Student: The target is a bacterial response regulator: MSKILIIEDERDIEELLRFFLEDSGYEVAVARDGLEGITAFQKDRYDLILLDIMLPKIDGFAVCELIRKESNIPVIMTGKKERMKSGCWPAI

The starting nanobody, numbered sequentially like the target, is: EVQLQASGGGLVQAGGSLRLSCAASRSISSSGVMGWYRQAPGKQRELVASILSSGTTLYPDSVKGRFAISRDNAENTVYLQMNSLKPEDTAVYYCNTILDIDEEFWGQGTQVTVSS

Modelled complex:
């Protein structure tokens, strides 16, 4: 079963994404800030990361940069402004 | 549960240096992310440094090149070396650790005051 990490601080958005992905048969973990997301990434293996740009503590670009120092796992950036950086892709 | 004790704050003149320490009540070798934050009067708490267990570090532009975070797993301690201090660095400094999703712990603050 594919495991997806959602890093998203807005509960309404996170709950919607989780329900959709779990209904589609994915295992989902959720972090609500960039540093919590990095911690989750270090403690488990994920097949995909959905990463919000606007996050508390550190923003999504900084999180992507930290992940890319250690991994090539697919990361899809979500949010109000989309920007491709360091191998992170906007949602399509 | 992890208890964190921050120390090393004080009064220093602009251009000076301070080293903050954050001692953990248990081993930090398995910690995911350690960090230092600061809160000036009337401002929101902001991240000033973070370090992964791998040693990877992150700093905002406001302190990059002046502050250095490090950890000593044998001593269960995280440090913040603050150089070239400015009056704008005056704040209460807090350390924290995030061990997992929904497992975040904070230390008590230590005051840093930088006079001109």
């Amino acid at each position: 079963m594919s495991k997806i990490l959602i890093i998203e601080d807005e509960r309404d958005i996170e709950e919607l994404l989780r329900f959709f992905l779990e209904d589609s048969g994915y295992e989902v973990a959720v972090a609500r800030d960039g540093l919590e997301g990095i911690t989750a990434f270090q403690k488990d293996r994920y097949d995909l990361i959905l990463l919000d740009i606007m996050l508390p503590k550190i923003d999504g670009f900084a999180v992507c940069e930290l992940i890319r120092k250690e991994s090539n796992i697919p990361v899809i950036m979500t949010g109000k402004k989309e920007r491709m950086k360091s191998g992170c892709w906007p949602a399509i | 549960e992890v208890q964190l004790q921050a120390s090393g704050g004080g009064l220093v003149q602009a251009g000076g240096s301070l080293r903050l320490s954050c001692a953990a009540s248990r081993s930090i070798s398995s910690s995911g992310v350690m960090g230092w934050y600061r809160q000036a009067p009337g401002k929101q708490r902001e991240l000033v440094a973070s370090i992964l267990s791998s040693g990877t570090t992150l700093y905002p532009d406001s302190v990059k090149g002046r502050f250095a975070i490090s950890r000593d797993n044998a001593e269960n301690t995280v440090y913040l070396q603050m150089n070239s201090l400015k009056p704008e660095d005056t704040a209460v400094y807090y350390c924290n650790t995030i061990l997992d999703i929904d497992e975040e712990f904070w230390g008590q603050g230590t005051q840093v005051t930088v006079s001109s």

All structures and outcomes here are computed, and none has been checked by experiment.

The first mutation is N to Y at position 96. Is this mutant predicted to bind more strongly than the starting design, our incumbent?

Tutor: No, far more weakly. The binder's N96, in CDR3, just grazes K57 in a target loop. With tyrosine there, the complex has no reliable predicted arrangement. The large ring may not fit beside that lysine.

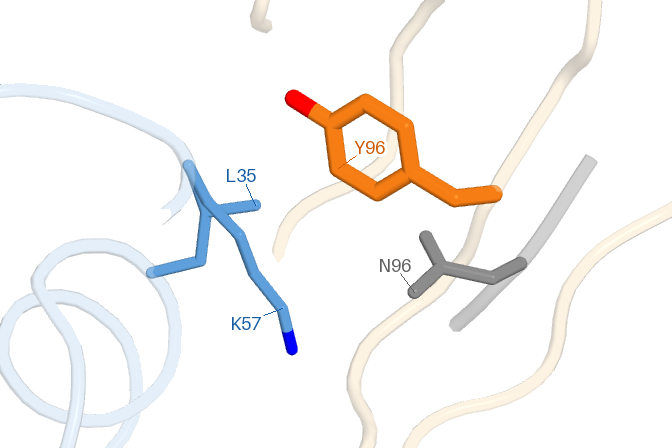
N to Y at position 96 near target L35 and K57, with the old side chain gray, the new one orange and target residues blue. Throughout, dashed lines are the polar contacts of just the one model drawn; some don't hold up in repeat predictions, and the text doesn't count them.

Student: Does L to A at position 99 give better predicted affinity than the incumbent has?

Tutor: No, much poorer. This CDR3 leucine only brushes the target's T39 and K43, yet the alanine mutant finds no convincing placement. Such light contacts hardly explain the loss, though the leucine might support the loop's shape.

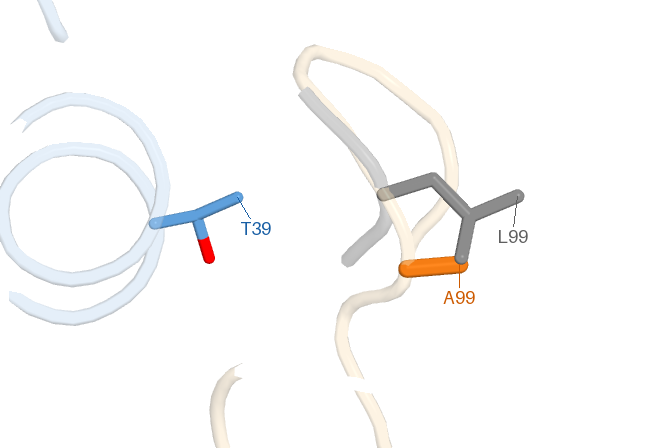
L to A at position 99, with target T39.

Student: Where do the predictions put G to N at position 32, relative to the incumbent?

Tutor: Far below it. G32, in the binder's CDR1, has no lasting contact with the target, but asparagine leaves the binding mode uncertain. Glycine takes little room and allows unusual backbone angles, and either property could matter here.

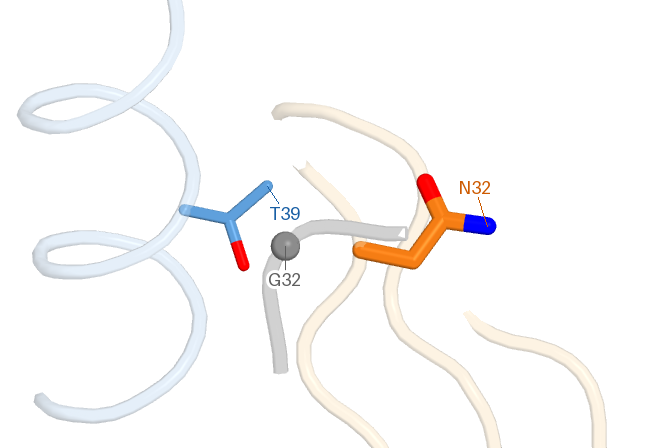
G to N at position 32, with target T39.

Student: Is the mutant with S to Y at position 30 a stronger predicted binder?

Tutor: No, about equivalent. Neither serine nor tyrosine at this CDR1 position keeps hold of the target, so the ring presumably has room but nothing to grip. The incumbent stays.

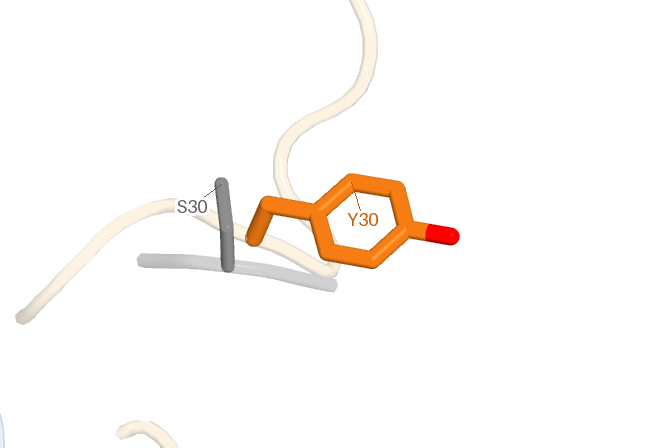
S to Y at position 30, with no target residue close enough to draw.

Student: Does G to L at position 32 improve the expected affinity?

Tutor: No, it is poorer, though the drop is smaller than with asparagine. Again a glycine with no regular target contact gives way to a larger residue, and the docking becomes doubtful. Polar and nonpolar replacements both lose, which suggests a need for glycine's size or flexibility.

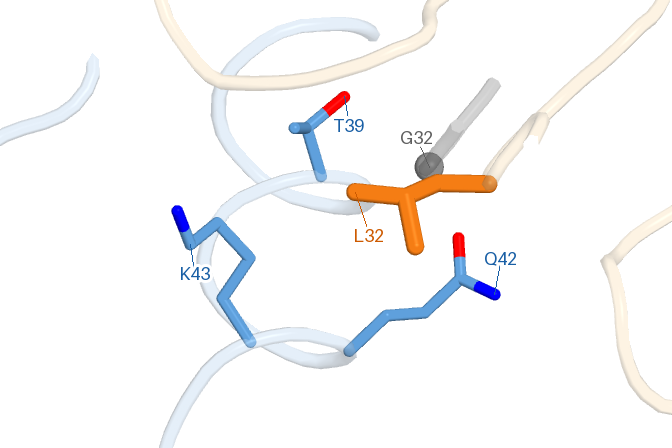
G to L at position 32, with target T39, Q42 and K43.

Student: Where does L to Q at position 52 land in the predictions?

Tutor: Far below the incumbent. The binder's L52, in CDR2, rests against I38 on a target helix, and the glutamine mutant has no dependable pose. A polar amide is probably a poor partner for that hydrophobic side chain.

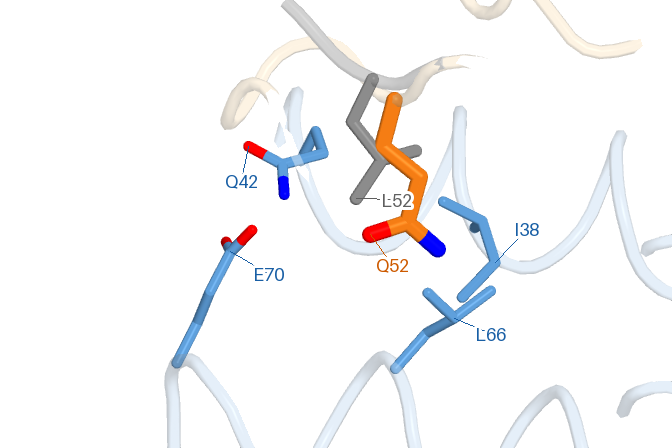
L to Q at position 52, laid onto the earlier design's pose, with target I38, Q42, L66 and E70.

Student: Is the mutant with D to S at position 100 expected to bind more strongly?

Tutor: No, more weakly. In CDR3, D100 lies against the target's K43, whereas serine only skims E36, T39 and K43. I infer that the lysine prefers the fuller contact, and perhaps the negative charge nearby.

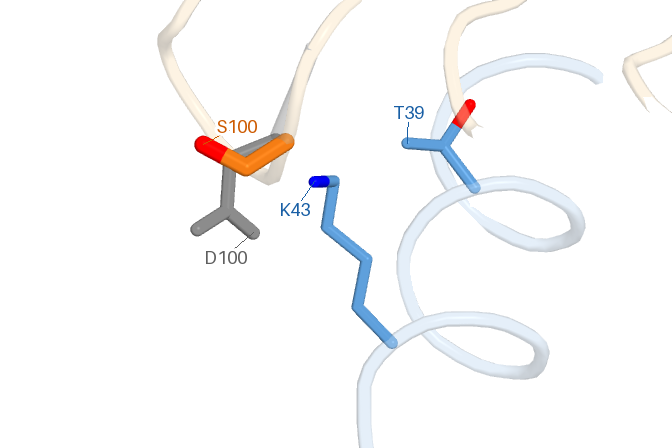
D to S at position 100, with target T39 and K43.

Student: Do S to L at position 53 and D to K at position 102 together give better predicted affinity?

Tutor: No, much poorer. The binder's S53, in CDR2, lightly touches target Q42. Its D102, in CDR3, makes a backbone hydrogen bond to target E36, despite their like charges. Lysine might seem a good answer to that repulsion, but the mutant cannot be placed with confidence, and the blame cannot be divided between the mutations.

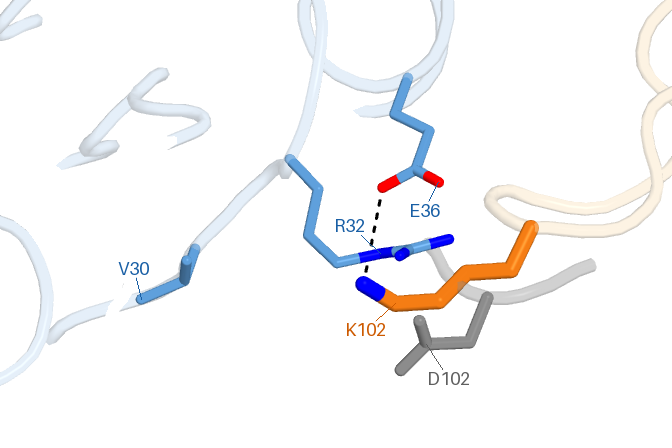
D to K at position 102, with target V30, R32 and E36.

Student: Where is the mutant with S to A at position 53 and T to F at position 56 predicted to land?

Tutor: On par with the incumbent, which stays. Alanine grazes the target's Q42 much as serine does. Also in CDR2, phenylalanine leans on the target's L66 and K69, which threonine scarcely reaches. A ring suits those aliphatic surfaces, but the added contact brings this pair no net gain.

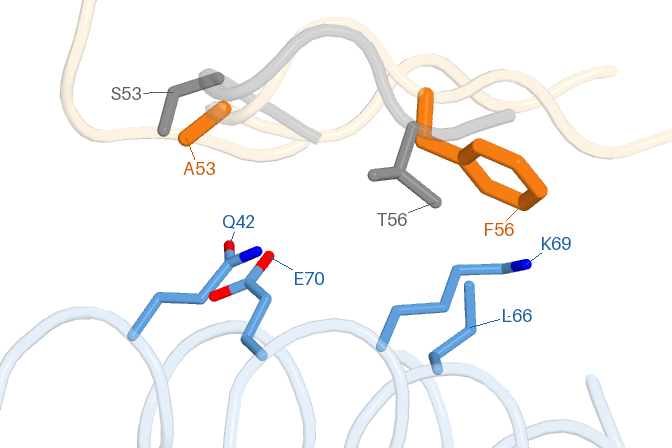
T to F at position 56 and S to A at position 53, with target Q42, L66, K69 and E70.

Student: Do L to I at position 52 and D to H at position 100 make a stronger predicted binder?

Tutor: No, a far weaker one. In the incumbent, leucine meets target I38 and aspartate meets target K43, while the mutant settles into no clear pose. Isoleucine changes the shape and histidine removes a negative charge, and either could be responsible.

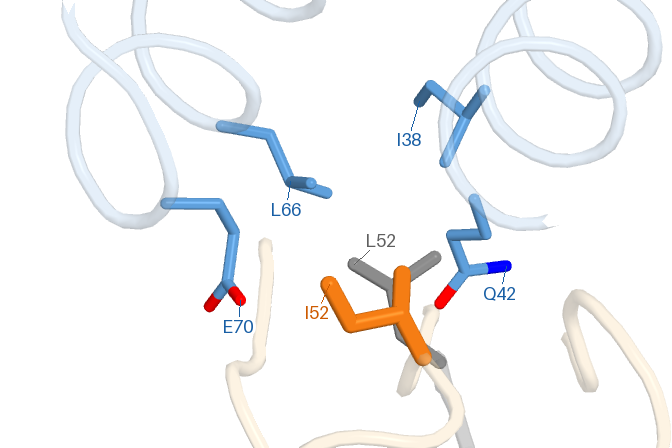
L to I at position 52, with target I38, Q42, L66 and E70.

Student: Does I to L at position 98 give better computed affinity?

Tutor: No, much poorer. The binder's I98, in CDR3, nestles against L35, E36 and T39 on the target helix. Leucine is the same size and similarly hydrophobic, yet no trustworthy complex emerges. The site seems to depend on isoleucine's branching close to the backbone.

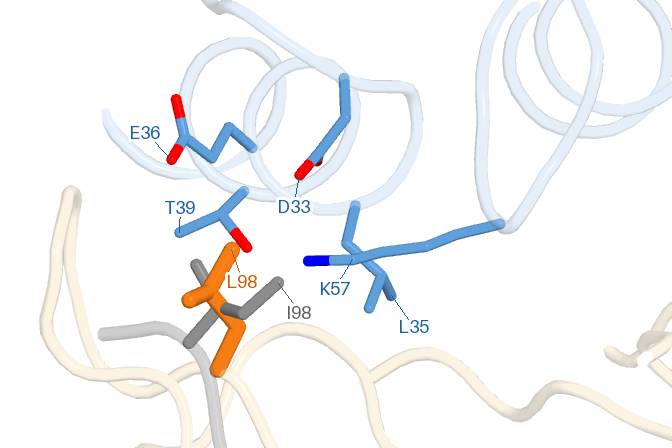
I to L at position 98, with target D33, L35, E36, T39 and K57.

Student: Where do the predictions place T to G at position 56 combined with I to L at position 98?

Tutor: Far below the incumbent, with the binding mode unresolved. The mutant gives up threonine's faint contact with target L66 and K69, along with isoleucine's fit on the helix. The leucine does similar harm alone, so we learn only that glycine does not rescue it.

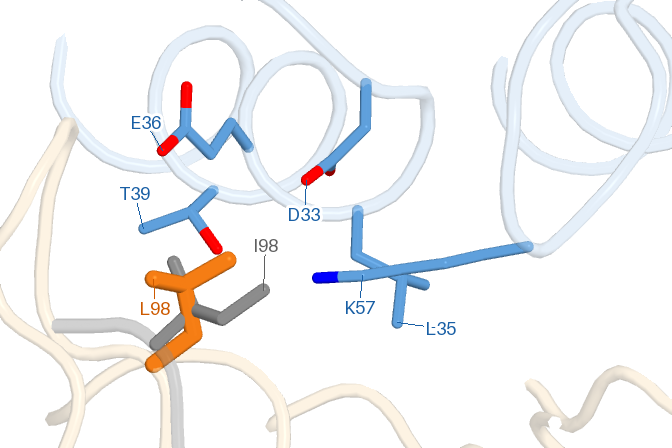
I to L at position 98, with target D33, L35, E36, T39 and K57.

Student: Is the mutant with D to H at position 102 a stronger binder in the predictions?

Tutor: No, weaker. Histidine removes the negative charge beside target E36, but the pose becomes uncertain, and with it the backbone hydrogen bond to that glutamate. The ring may be too bulky for this part of CDR3.

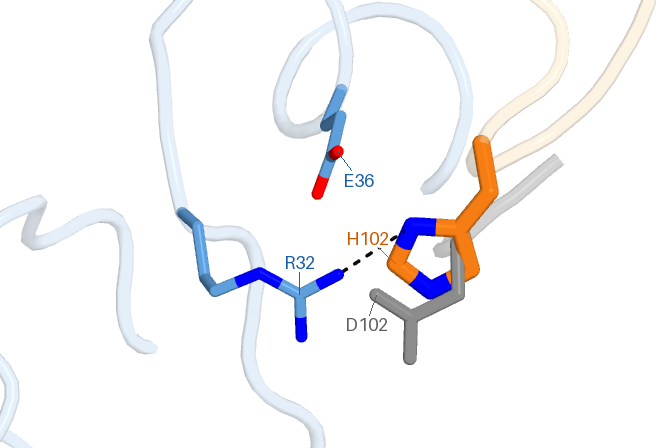
D to H at position 102, with target R32 and E36.

Student: Does N to D at position 96 raise the predicted affinity?

Tutor: Yes, it does, and this mutant becomes the incumbent. Where asparagine hardly reaches the target's K57, aspartate forms a salt bridge with it. The binder's framework Y37 also gains a hydrogen bond to that lysine. Unlike tyrosine, aspartate keeps nearly the same shape while adding a complementary charge, which probably explains the gain.

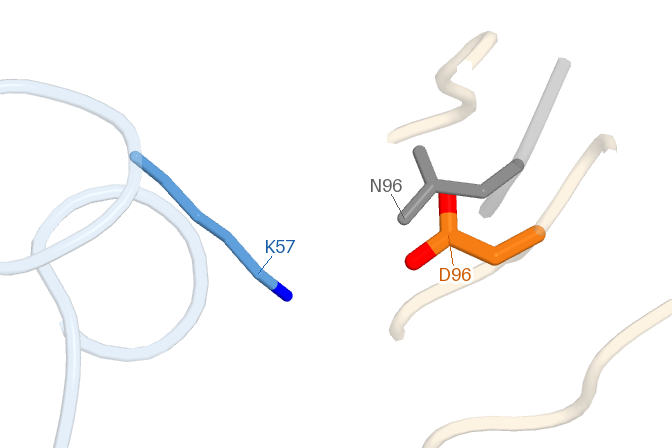
N to D at position 96, with target K57.

Student: Where does V to T at position 33 land against this incumbent, as computed?

Tutor: Above it, so the threonine is carried forward with D96. The CDR1 valine sits against target L35. Threonine keeps that contact and adds a hydrogen bond to target T39. Swapping a methyl for a hydroxyl appears to suit a spot where hydrophobic and polar surfaces meet.

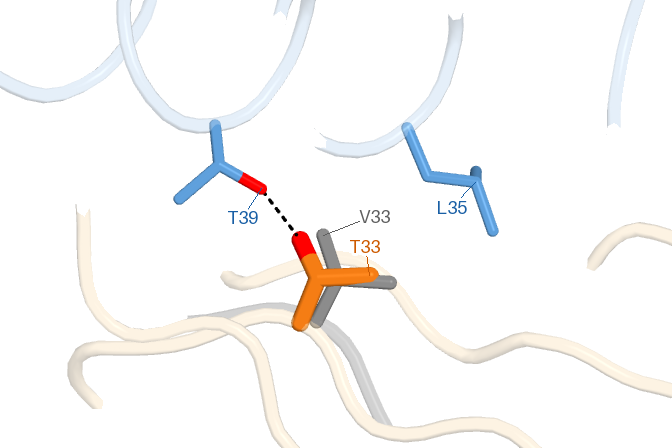
V to T at position 33, with target L35 and T39.

Student: Are L to V at position 52 and S to M at position 53 predicted to make a stronger binder?

Tutor: Yes, stronger, and both join the incumbent. Leucine at this stage contacts target I38 and L66, while valine contacts I38 and Q42. Serine's hydrogen bond to target Q42 gives way to one involving the backbone, and methionine lies along Q42 and K43.

Elsewhere, the binder's S31 gains a backbone hydrogen bond to target K43, its S54 a hydrogen bond to Q42, and its T56 a closer contact with L66. CDR2 seems to settle more snugly on the helix, but neither mutation can be credited alone.

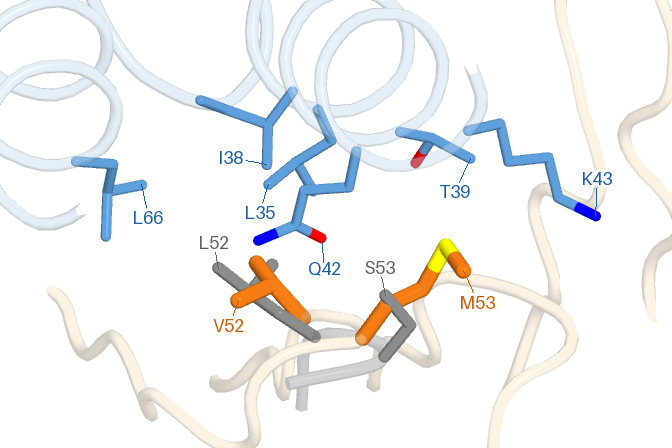
L to V at position 52 and S to M at position 53, with target L35, I38, T39, Q42, K43 and L66.

Student: Do S to Y at position 54 and I to N at position 98 give better expected affinity?

Tutor: No, much poorer, with no credible docking. The mutant loses the serine that hydrogen bonds to target Q42 and the isoleucine that covers target L35, E36 and T39. Given the leucine result, position 98 is a likely culprit, but tyrosine may contribute too.

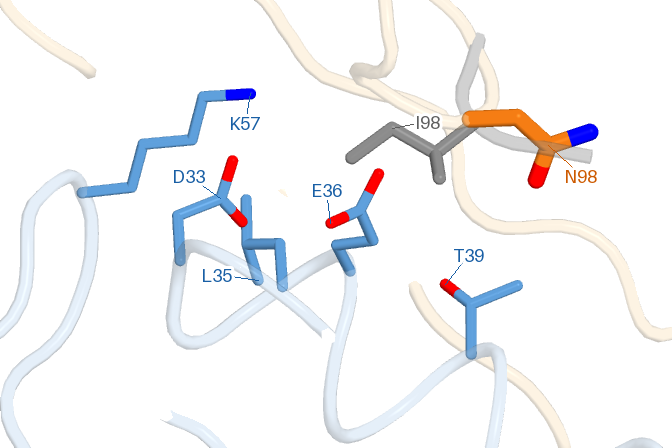
I to N at position 98, laid onto the earlier design's pose, with target D33, L35, E36, T39 and K57.

Student: Where is D to G at position 102 predicted to land?

Tutor: On par, so the incumbent keeps its aspartate. D102 now forms a salt bridge with target R32 while still sitting near the like charge of E36. Glycine drops both interactions and keeps the backbone hydrogen bond to E36. The attraction and repulsion may roughly cancel, and glycine adds none of the bulk of histidine or lysine.

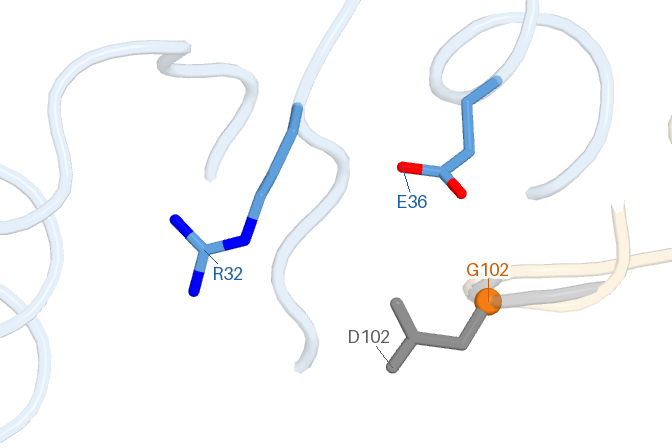
D to G at position 102, with target R32 and E36.

Student: Which design is best overall?

Tutor: The incumbent carrying T33, V52, M53 and D96. It has a confidently modelled interface and is predicted to bind far better than the starting design: EVQLQASGGGLVQAGGSLRLSCAASRSISSSGTMGWYRQAPGKQRELVASIVMSGTTLYPDSVKGRFAISRDNAENTVYLQMNSLKPEDTAVYYCDTILDIDEEFWGQGTQVTVSS

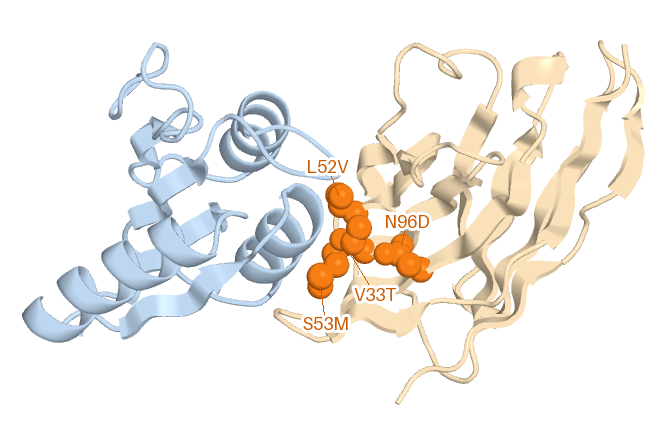
The whole final complex, with the target pale blue, the binder pale orange and side chains that differ from the start as orange spheres.

Student: What does this target want from a binder?

Tutor: The predictions favor a close fit along the target helix from L35 to K43. They favor isoleucine at binder position 98, and threonine at 33 to touch target L35 and hydrogen bond to T39. In CDR2, the binder's V52 and M53 work as a pair against target I38, Q42 and K43, with S54 bonding to Q42. The binder's L47 and L58 add hydrophobic contact, the first with target L35 and the second with I58 and L66.

They also favor acidic side chains near the target's lysines. The binder's D96 and E104 pair with K57, helped by Y37, and its D100 lies against K43. At binder position 102, the backbone bond to target E36 seems to matter more than the charge.

The predictions argue against enlarging the binder's G32, trimming L99 or D100, putting glutamine at 52, or placing rings at 96 or 102. Even leucine for isoleucine at 98 is costly. The aromatic residues tried at 30 and 56 are tolerated, but those mutants gain nothing in predicted binding.